The starting design was a 94-residue helical minibinder set against an RNA polymerase sigma-70 region 4 domain-containing protein from Lachnospiraceae. All structures and changes in binding described here were predicted, not measured.

Target sequence: MIVTREYLANYPYIRDVIAKDEKKLQRYKDNPPETLYGKVYGSNPCFPFQRRGFTVSGPCGTDSRQWKERIHDLELKIAQEKRFFEQLMVEIDELILSIENPRDKMVFEYLYHDGMKQKDVAKKLHIDQSLVSLTVSKYVS

Starting design: SEYRERLERLAREAARGSSENSAVMAYLLREALSEDPEEYLREEIADSSEFLARAVKGLEEGKLSPRSREFLEEFARLTRERVAFLRQALAIAQ

Predicted structure:
Amino acid sequence: MIVTREYLANYPYIRDVIAKDEKKLQRYKDNPPETLYGKVYGSNPCFPFQRRGFTVSGPCGTDSRQWKERIHDLELKIAQEKRFFEQLMVEIDELILSIENPRDKMVFEYLYHDGMKQKDVAKKLHIDQSLVSLTVSKYVS
Amino acid sequence: SEYRERLERLAREAARGSSENSAVMAYLLREALSEDPEEYLREEIADSSEFLARAVKGLEEGKLSPRSREFLEEFARLTRERVAFLRQALAIAQ
């Protein structure tokens, strides 16, 4: 039932890591290798443009297999991160359920269900940010 | 160049592992090879080590439910494995 400050500190870190990795995954998906499309450029598909007739190799010319493997492996990393995040939320949700004070419960819901920053929660509830911080301190060690 | 072949071999060895953590370690080393291996590995080690330190501090404070303790212990174990692997790779790249 008791949640430490260090346990709660994992929430924003894991959230940000997942967001970063999902953006990276989308970037991979948006940049498939040229050979996947069967397209032939008259110039170097990477750089420089004057090297006509080159078979694409290297970073920007990654073949279809390597591209698929990078996507698959990053998806596994994200899945691991999401499982960690879900387990973290189990304990946070149990804490929130145990809070009797309605205002204090709402503060935690905005912070950890909606992912709001403390200043935004303060604005939402029309209270000082210091009161939001004190509210969190009431339920953690 | 010579260290890149050793790193590629290390990545292939990690990829042969059956665990999800082995797949993640292989991915990280392959990404390091596609960029600046030394710099990439230093950054990843720093991030993972900070994460590990937070988990260890949470375990030491002893205020966790049995479920949360078990979870953090598993997370710490996986992260230690990952950090050790990345340090091995960094030693090759230096």
């Amino acid at each position: 039932m008791i949640v430490t400050r260090e346990y709660l500190a994992n929430y924003p870190y894991i959230r940000d890591v997942i967001a970063k990795d999902e953006k990276k995954l989308q970037r991979y998906k948006d940049n498939p290798p040229e050979t996947l499309y069967g397209k032939v450029y008259g110039s170097n598909p990477c750089f420089p443009f004057q090297r006509r007739g080159f078979t694409v190799s290297g970073p920007c010319g990654t073949d279809s297999r390597q591209w698929k493997e990078r996507i698959h492996d990053l998806e596994l990393k994200i899945a691991q991160e999401k499982r960690f995040f879900e387990q973290l939320m189990v304990e946070i949700d149990e804490l929130i359920l145990s809070i009797e004070n309605p205002r204090d419960k709402m503060v935690f819901e905005y912070l950890y269900h909606d992912g709001m920053k403390q200043k935004d929660v303060a604005k939402k509830l029309h209270i000082d940010q210091s009161l939001v911080s004190l509210t969190v301190s009431k339920y953690v060690s | 160049s010579e260290y890149r072949e050793r790193l590629e071999r290390l990545a292939r060895e990690a990829a042969r592992g059956s665990s999800e953590n082995s797949a993640v370690m292989a991915y990280l080393l392959r990404e390091a090879l596609s960029e600046d291996p030394e710099e990439y590995l230093r950054e990843e080690i720093a991030d993972s080590s900070e994460f590990l330190a937070r988990a260890v501090k949470g375990l030491e404070e002893g205020k966790l439910s049995p479920r949360s303790r078990e979870f953090l212990e598993e997370f710490a174990r996986l992260t230690r494995e990952r950090v050790a692997f990345l340090r091995q790779a960094l030693a090759i790249a230096q």

Three binder helices faced the target. On helix 2, Val24, Tyr27 and Leu28 gathered around target Lys77, flanked by salt bridges from binder Glu20, Arg30 and Glu31. On helix 3, Phe51 lay against target Tyr13, Ile14 and Phe84. On helix 4, Phe71, Leu72 and Phe75 also met target Phe84, while Ser68 and the preceding loop's Ser65 hydrogen-bonded to target Glu91. Each mutant was built from and compared with the best design so far, called the reference.

## Mutant 1: S65N+F71P

The predicted affinity of S65N+F71P came out far ahead of the starting design's. Binder Asn65 gave up the hydrogen bond to target Glu91, and Pro71 kept target Gln87 but left Phe84. Binder Phe75 gained packing on target Ile14, Gln80 and Glu81, so removing a bulky ring may have let helix 4 settle better, although neither edit was tested alone. This mutant became the reference.

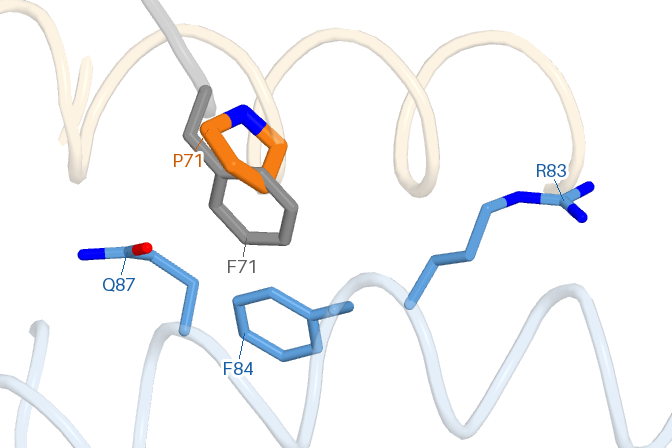
F71P beside target Arg83, Phe84 and Gln87, with the old side chain gray, the new one orange and target residues blue. Only one of the repeated predictions is pictured each time, with dashes for its possible hydrogen bonds; only those that persist from model to model count as bonds in the text.

## Mutant 2: Y27A+R82Y

The computed binding call for Y27A+R82Y was a large loss, and no reliable pose emerged. In the reference, binder Tyr27 hydrogen-bonded to target Tyr28 and lay against Arg70, Asp73 and Leu74, while binder Arg82 hydrogen-bonded to target Gln80. Alanine probably left the ring's space unfilled.

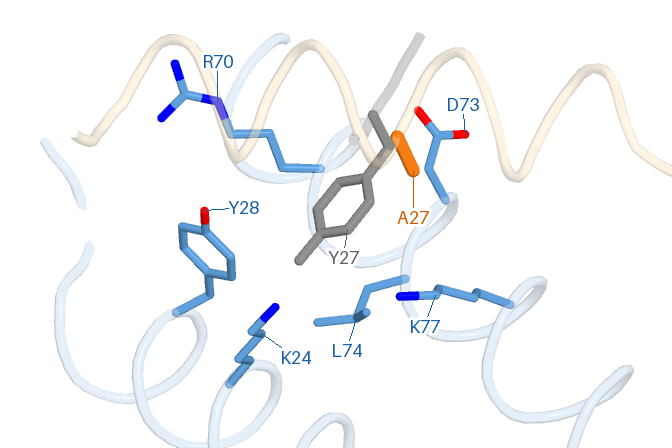
Y27A with target Lys24, Tyr28, Arg70, Asp73, Leu74 and Lys77.

## Mutant 3: Y27R+P71N

The Y27R+P71N mutant was predicted to be a far weaker binder than the reference. It could not be placed with confidence, so its contacts were unknown. Arginine may have been unwelcome near target Arg70 and Lys77, but binder Pro71, which rested on target Gln87, was replaced too.

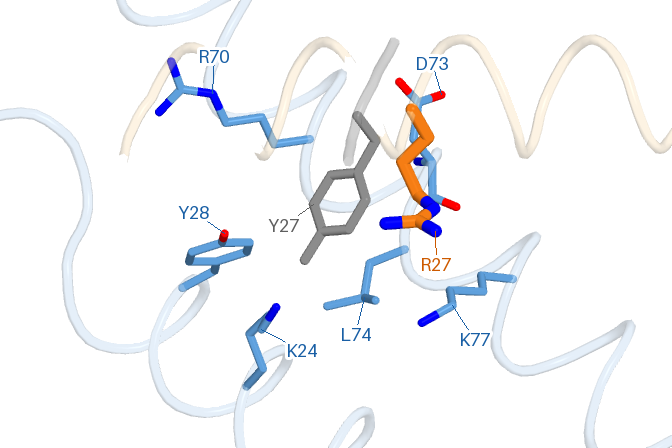
Y27R with target Lys24, Tyr28, Arg70, Asp73, Leu74 and Lys77.

## Mutant 4: L28Q+R67H

The L28Q+R67H change seemed to hurt modelled binding. Binder Gln28 still lay on target Lys77, as leucine had. Binder His67, however, lost arginine's salt bridges to target Glu91 and Glu94 and only grazed Gln87. A shorter, mostly neutral side chain plausibly suited this acidic patch less well.

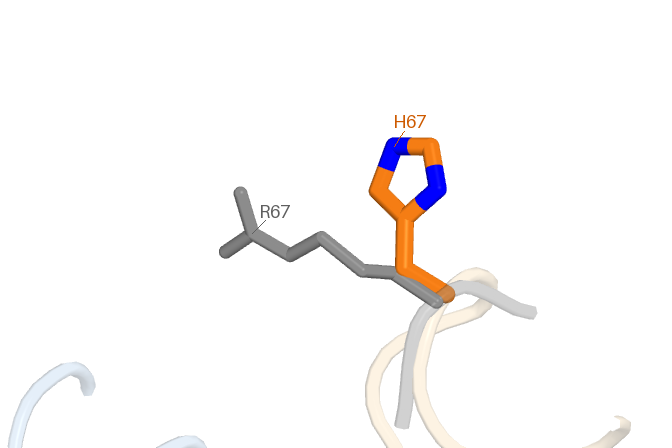
R67H, with the old binder laid onto the new pose and no target residue near enough to draw.

## Mutant 5: S68E+F75R

The predicted affinity of S68E+F75R came out about even with the reference, which was retained. Binder Glu68 lost serine's contacts with target Tyr7 and Glu91, while binder Arg75 left the Phe84 patch to pair with target Asp73 and touch Leu76. The pose differed, so the tie said little about tolerance in the original arrangement.

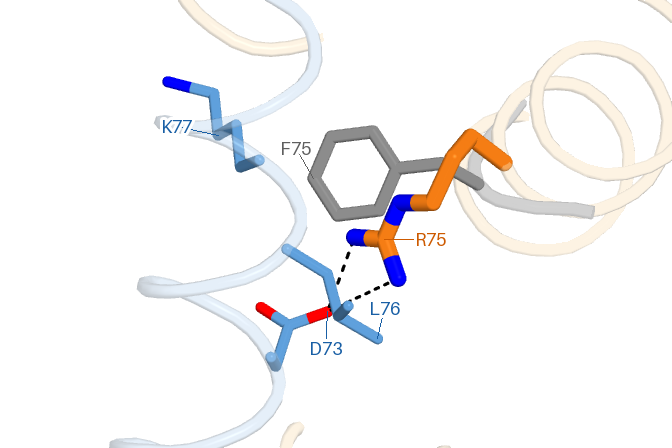
F75R with target Asp73, Leu76 and Lys77, the old binder laid onto the new pose.

## Mutant 6: L28R+L72I

For L28R+L72I, the computed binding call was a large loss. Binder Leu28 had rested on target Lys77 and binder Leu72 on target Phe84, but the mutant had no dependable pose. Charge repulsion at the first site and awkward branching at the second were both possible causes.

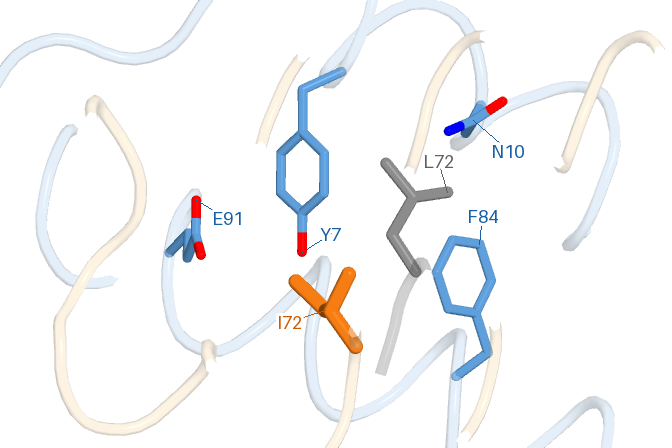
L72I with target Tyr7, Asn10, Phe84 and Glu91.

## Mutant 7: E31D+N65R

The E31D+N65R mutant was predicted to bind more strongly than the reference. Binder Asp31 kept its bonds to target Lys24 and Tyr28 but lost the salt bridge to Arg70. Where binder Asn65 had hardly reached the target, Arg65 paired with target Glu94, the likelier source of the gain. Both edits were carried into the new reference.

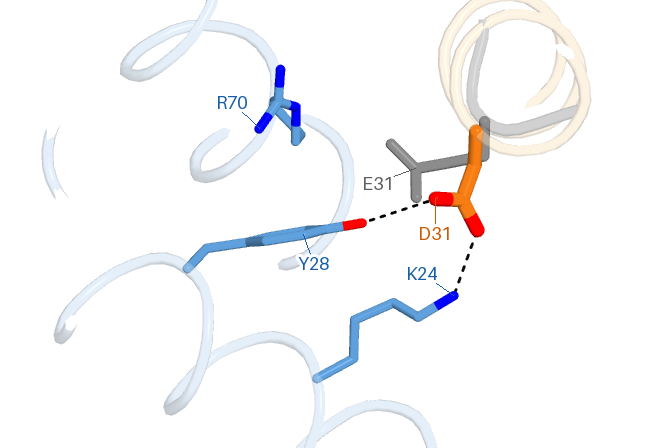
E31D with target Lys24, Tyr28 and Arg70.

## Mutant 8: E20W+F75Y

The E20W+F75Y change appeared to hurt predicted binding severely. Binder Trp20 traded contact with target Leu76 and a salt bridge to Arg83 for packing on Gln80. Binder Tyr75 kept target Ile14 and Phe84 but lost Gln80 and Glu81. Helix 3 also shed contacts, suggesting that the added bulk disturbed the wider fit.

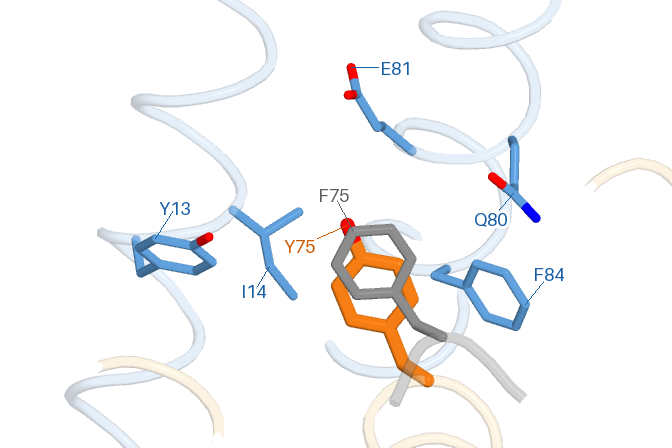
F75Y with target Tyr13, Ile14, Gln80, Glu81 and Phe84.

## Mutant 9: Y27Q+K63V

The modelled affinity of Y27Q+K63V fell far behind the reference's. Binder Gln27 retained only target Arg70 and Asp73 from the ring's surroundings, and binder Val63 moved from target Thr4 to Ile2, losing the hydrogen bond to Ser141. New polar contacts elsewhere apparently did not compensate.

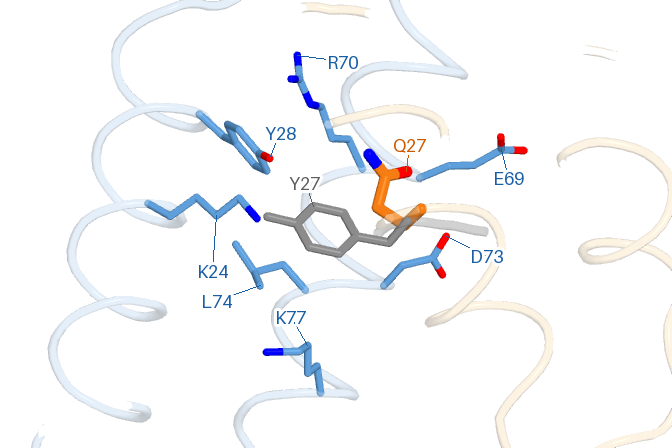
Y27Q with target Lys24, Tyr28, Glu69, Arg70, Asp73, Leu74 and Lys77.

## Mutant 10: E20P+A23R

The predicted binding call for E20P+A23R was essentially no change, and the reference stood. Binder Pro20 stayed on target Leu76 but lost the salt bridge to Arg83. Binder Arg23 packed against target Asp73 and Leu76, which alanine had only brushed, and paired with the aspartate. One salt bridge may have offset the other.

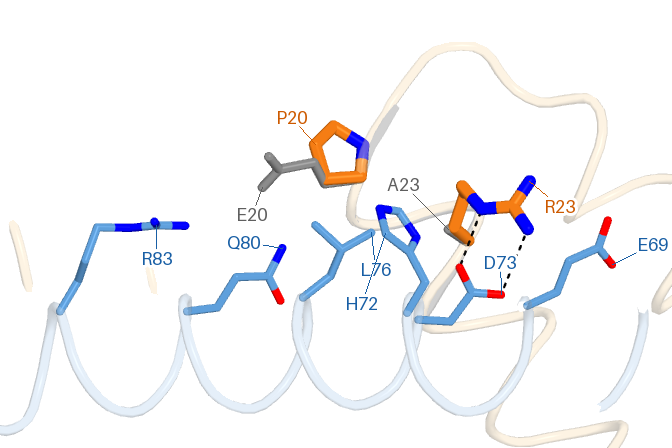
A23R and E20P with target Glu69, His72, Asp73, Leu76, Gln80 and Arg83.

## Mutant 11: D47F+R67K

The D47F+R67K mutant was computed to be a much weaker binder than the reference. Binder Phe47 gained packing on target Tyr13, but binder Lys67 lost the salt bridges to target Glu91 and Glu94. Positive charge alone seemed insufficient there, perhaps because lysine lacks arginine's reach and forked tip, though Phe47 could also have contributed.

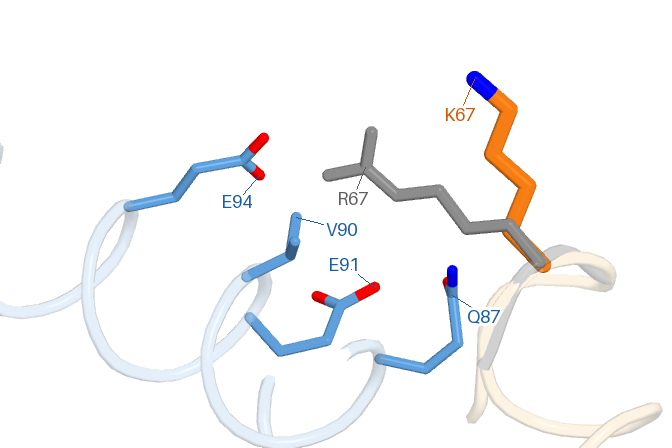
R67K with target Gln87, Val90, Glu91 and Glu94.

## Mutant 12: E61R+R67N

The E61R+R67N change seemed to do great harm to predicted binding. Binder position 61 remained marginal to the interface, whereas Asn67 lost the bridges to target Glu91 and Glu94 and scarcely met Gln87. Binder Pro71 also left target Phe84, which it touched in the current reference, consistent with a loosened helix 4.

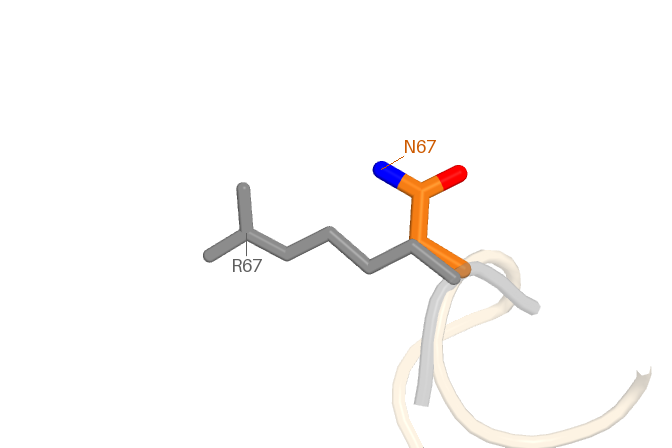
R67N, with the old binder laid onto the new pose and no target residue near enough to draw.

## Mutant 13: Y27M+R54K

The computed affinity of Y27M+R54K came out behind the reference's. Binder Met27 held target Asp73 and Leu74 but lost Tyr28, Arg70 and Lys77, suggesting that a flexible nonpolar chain only partly replaced the ring. Binder Lys54 also shifted from target Ala9 and Asn10 to Tyr13, so either edit could have mattered.

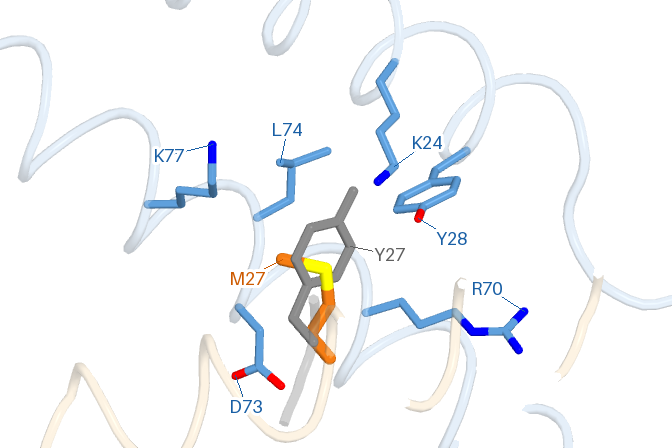
Y27M with target Lys24, Tyr28, Arg70, Asp73, Leu74 and Lys77.

## Mutant 14: V24A+R65S

The modelled binding call for V24A+R65S was a large loss. Binder Ala24 kept target Lys77 but no longer reached Leu76, and binder Ser65 lacked the salt bridge to target Glu94. Binder Tyr27 also lost its hydrogen bond to target Tyr28. Shortening both side chains probably weakened separate parts of the interface.

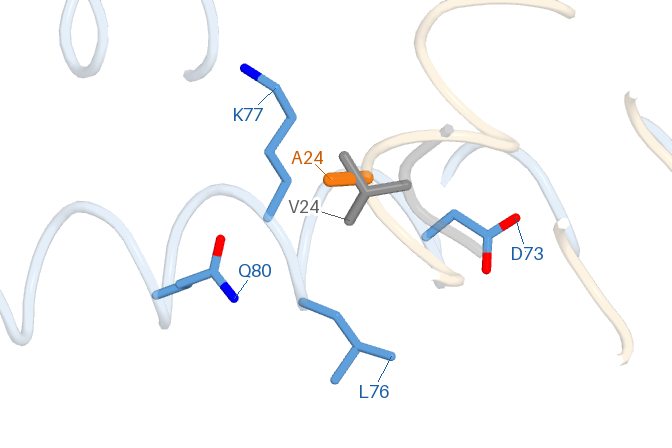
V24A with target Asp73, Leu76, Lys77 and Gln80.

## Mutant 15: E8L+R65W

The E8L+R65W change appeared to hurt predicted binding. Binder position 8 made no lasting target contact before or after. Binder Trp65 spread over target Val3, Tyr7, Leu8, Glu91, Ile92 and Leu95, but the bridge to Glu94 vanished, as did binder Ser68's hold on target Tyr7 and Glu91. Broad packing seemingly did not repay those losses.

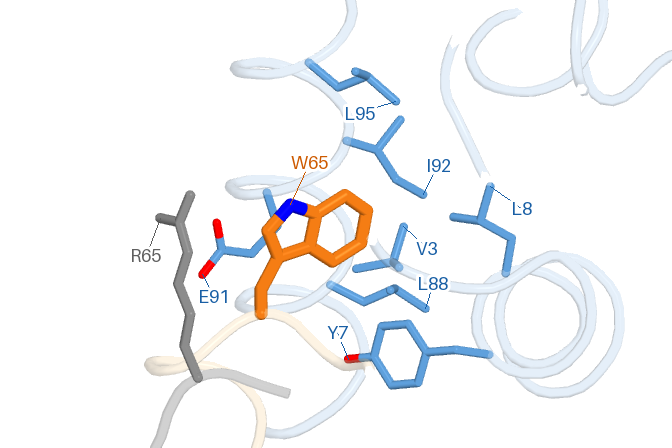
R65W with target Val3, Tyr7, Leu8, Leu88, Glu91, Ile92 and Leu95.

## Mutant 16: R67M+F75L

The predicted affinity of R67M+F75L came out roughly level with the reference, which was kept. Binder Leu75 preserved the ring's target contacts except Ile14. Binder Met67 lost the salt bridges but, unlike histidine, lysine or asparagine, packed against target Gln87, which also gained a hydrogen bond from binder Ser68. These contacts may have compensated, even with binder Tyr27's hydrogen bond gone.

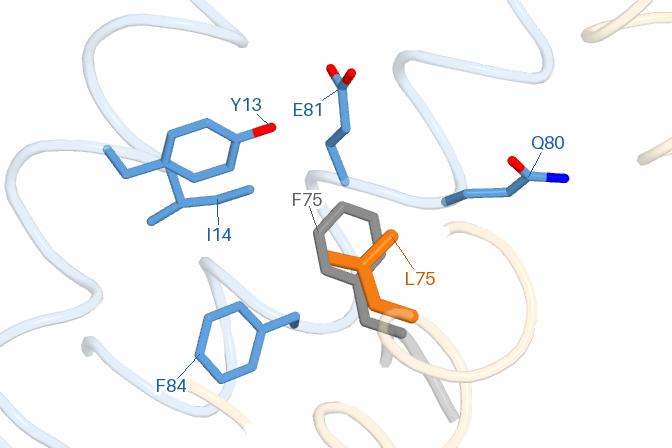
F75L with target Tyr13, Ile14, Gln80, Glu81 and Phe84.

## Final design and target preferences

The best design was mutant 7, which differed from the start by E31D+S65R+F71P and was predicted to bind far better, with a confidently modelled interface.

Final design: SEYRERLERLAREAARGSSENSAVMAYLLRDALSEDPEEYLREEIADSSEFLARAVKGLEEGKLRPRSREPLEEFARLTRERVAFLRQALAIAQ

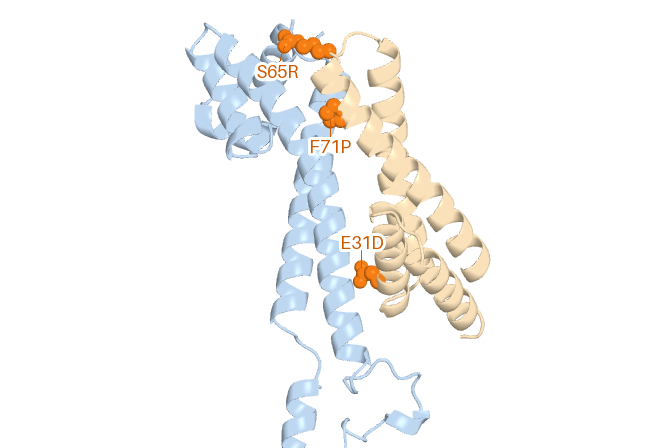
The whole final complex, with the target pale blue, the binder pale orange and side chains that differ from the start as orange spheres.

Because edits came in pairs, preferences at single positions remained inferences. On binder helix 2, the predictions favored tyrosine at 27 between target Tyr28 and Leu74, aliphatic Val24 and Leu28 against target Lys77, and an acid at 31 facing target Lys24. Around target Phe84 they favored nonpolar binder residues: compact proline at 71, leucine at 72, and phenylalanine or leucine at 75. For target Glu91 and Glu94 they favored binder arginines at 65 and 67 beside a small Ser68, with methionine at 67 tolerated alongside Leu75.

The predictions argued against replacing binder Tyr27, shrinking Val24, putting polar residues at 28 or adding bulk at 20 and 75 together. They also disfavored trading Arg65 for serine or tryptophan, and any residue at 67 that neither bridged the target's glutamates nor packed on its Gln87.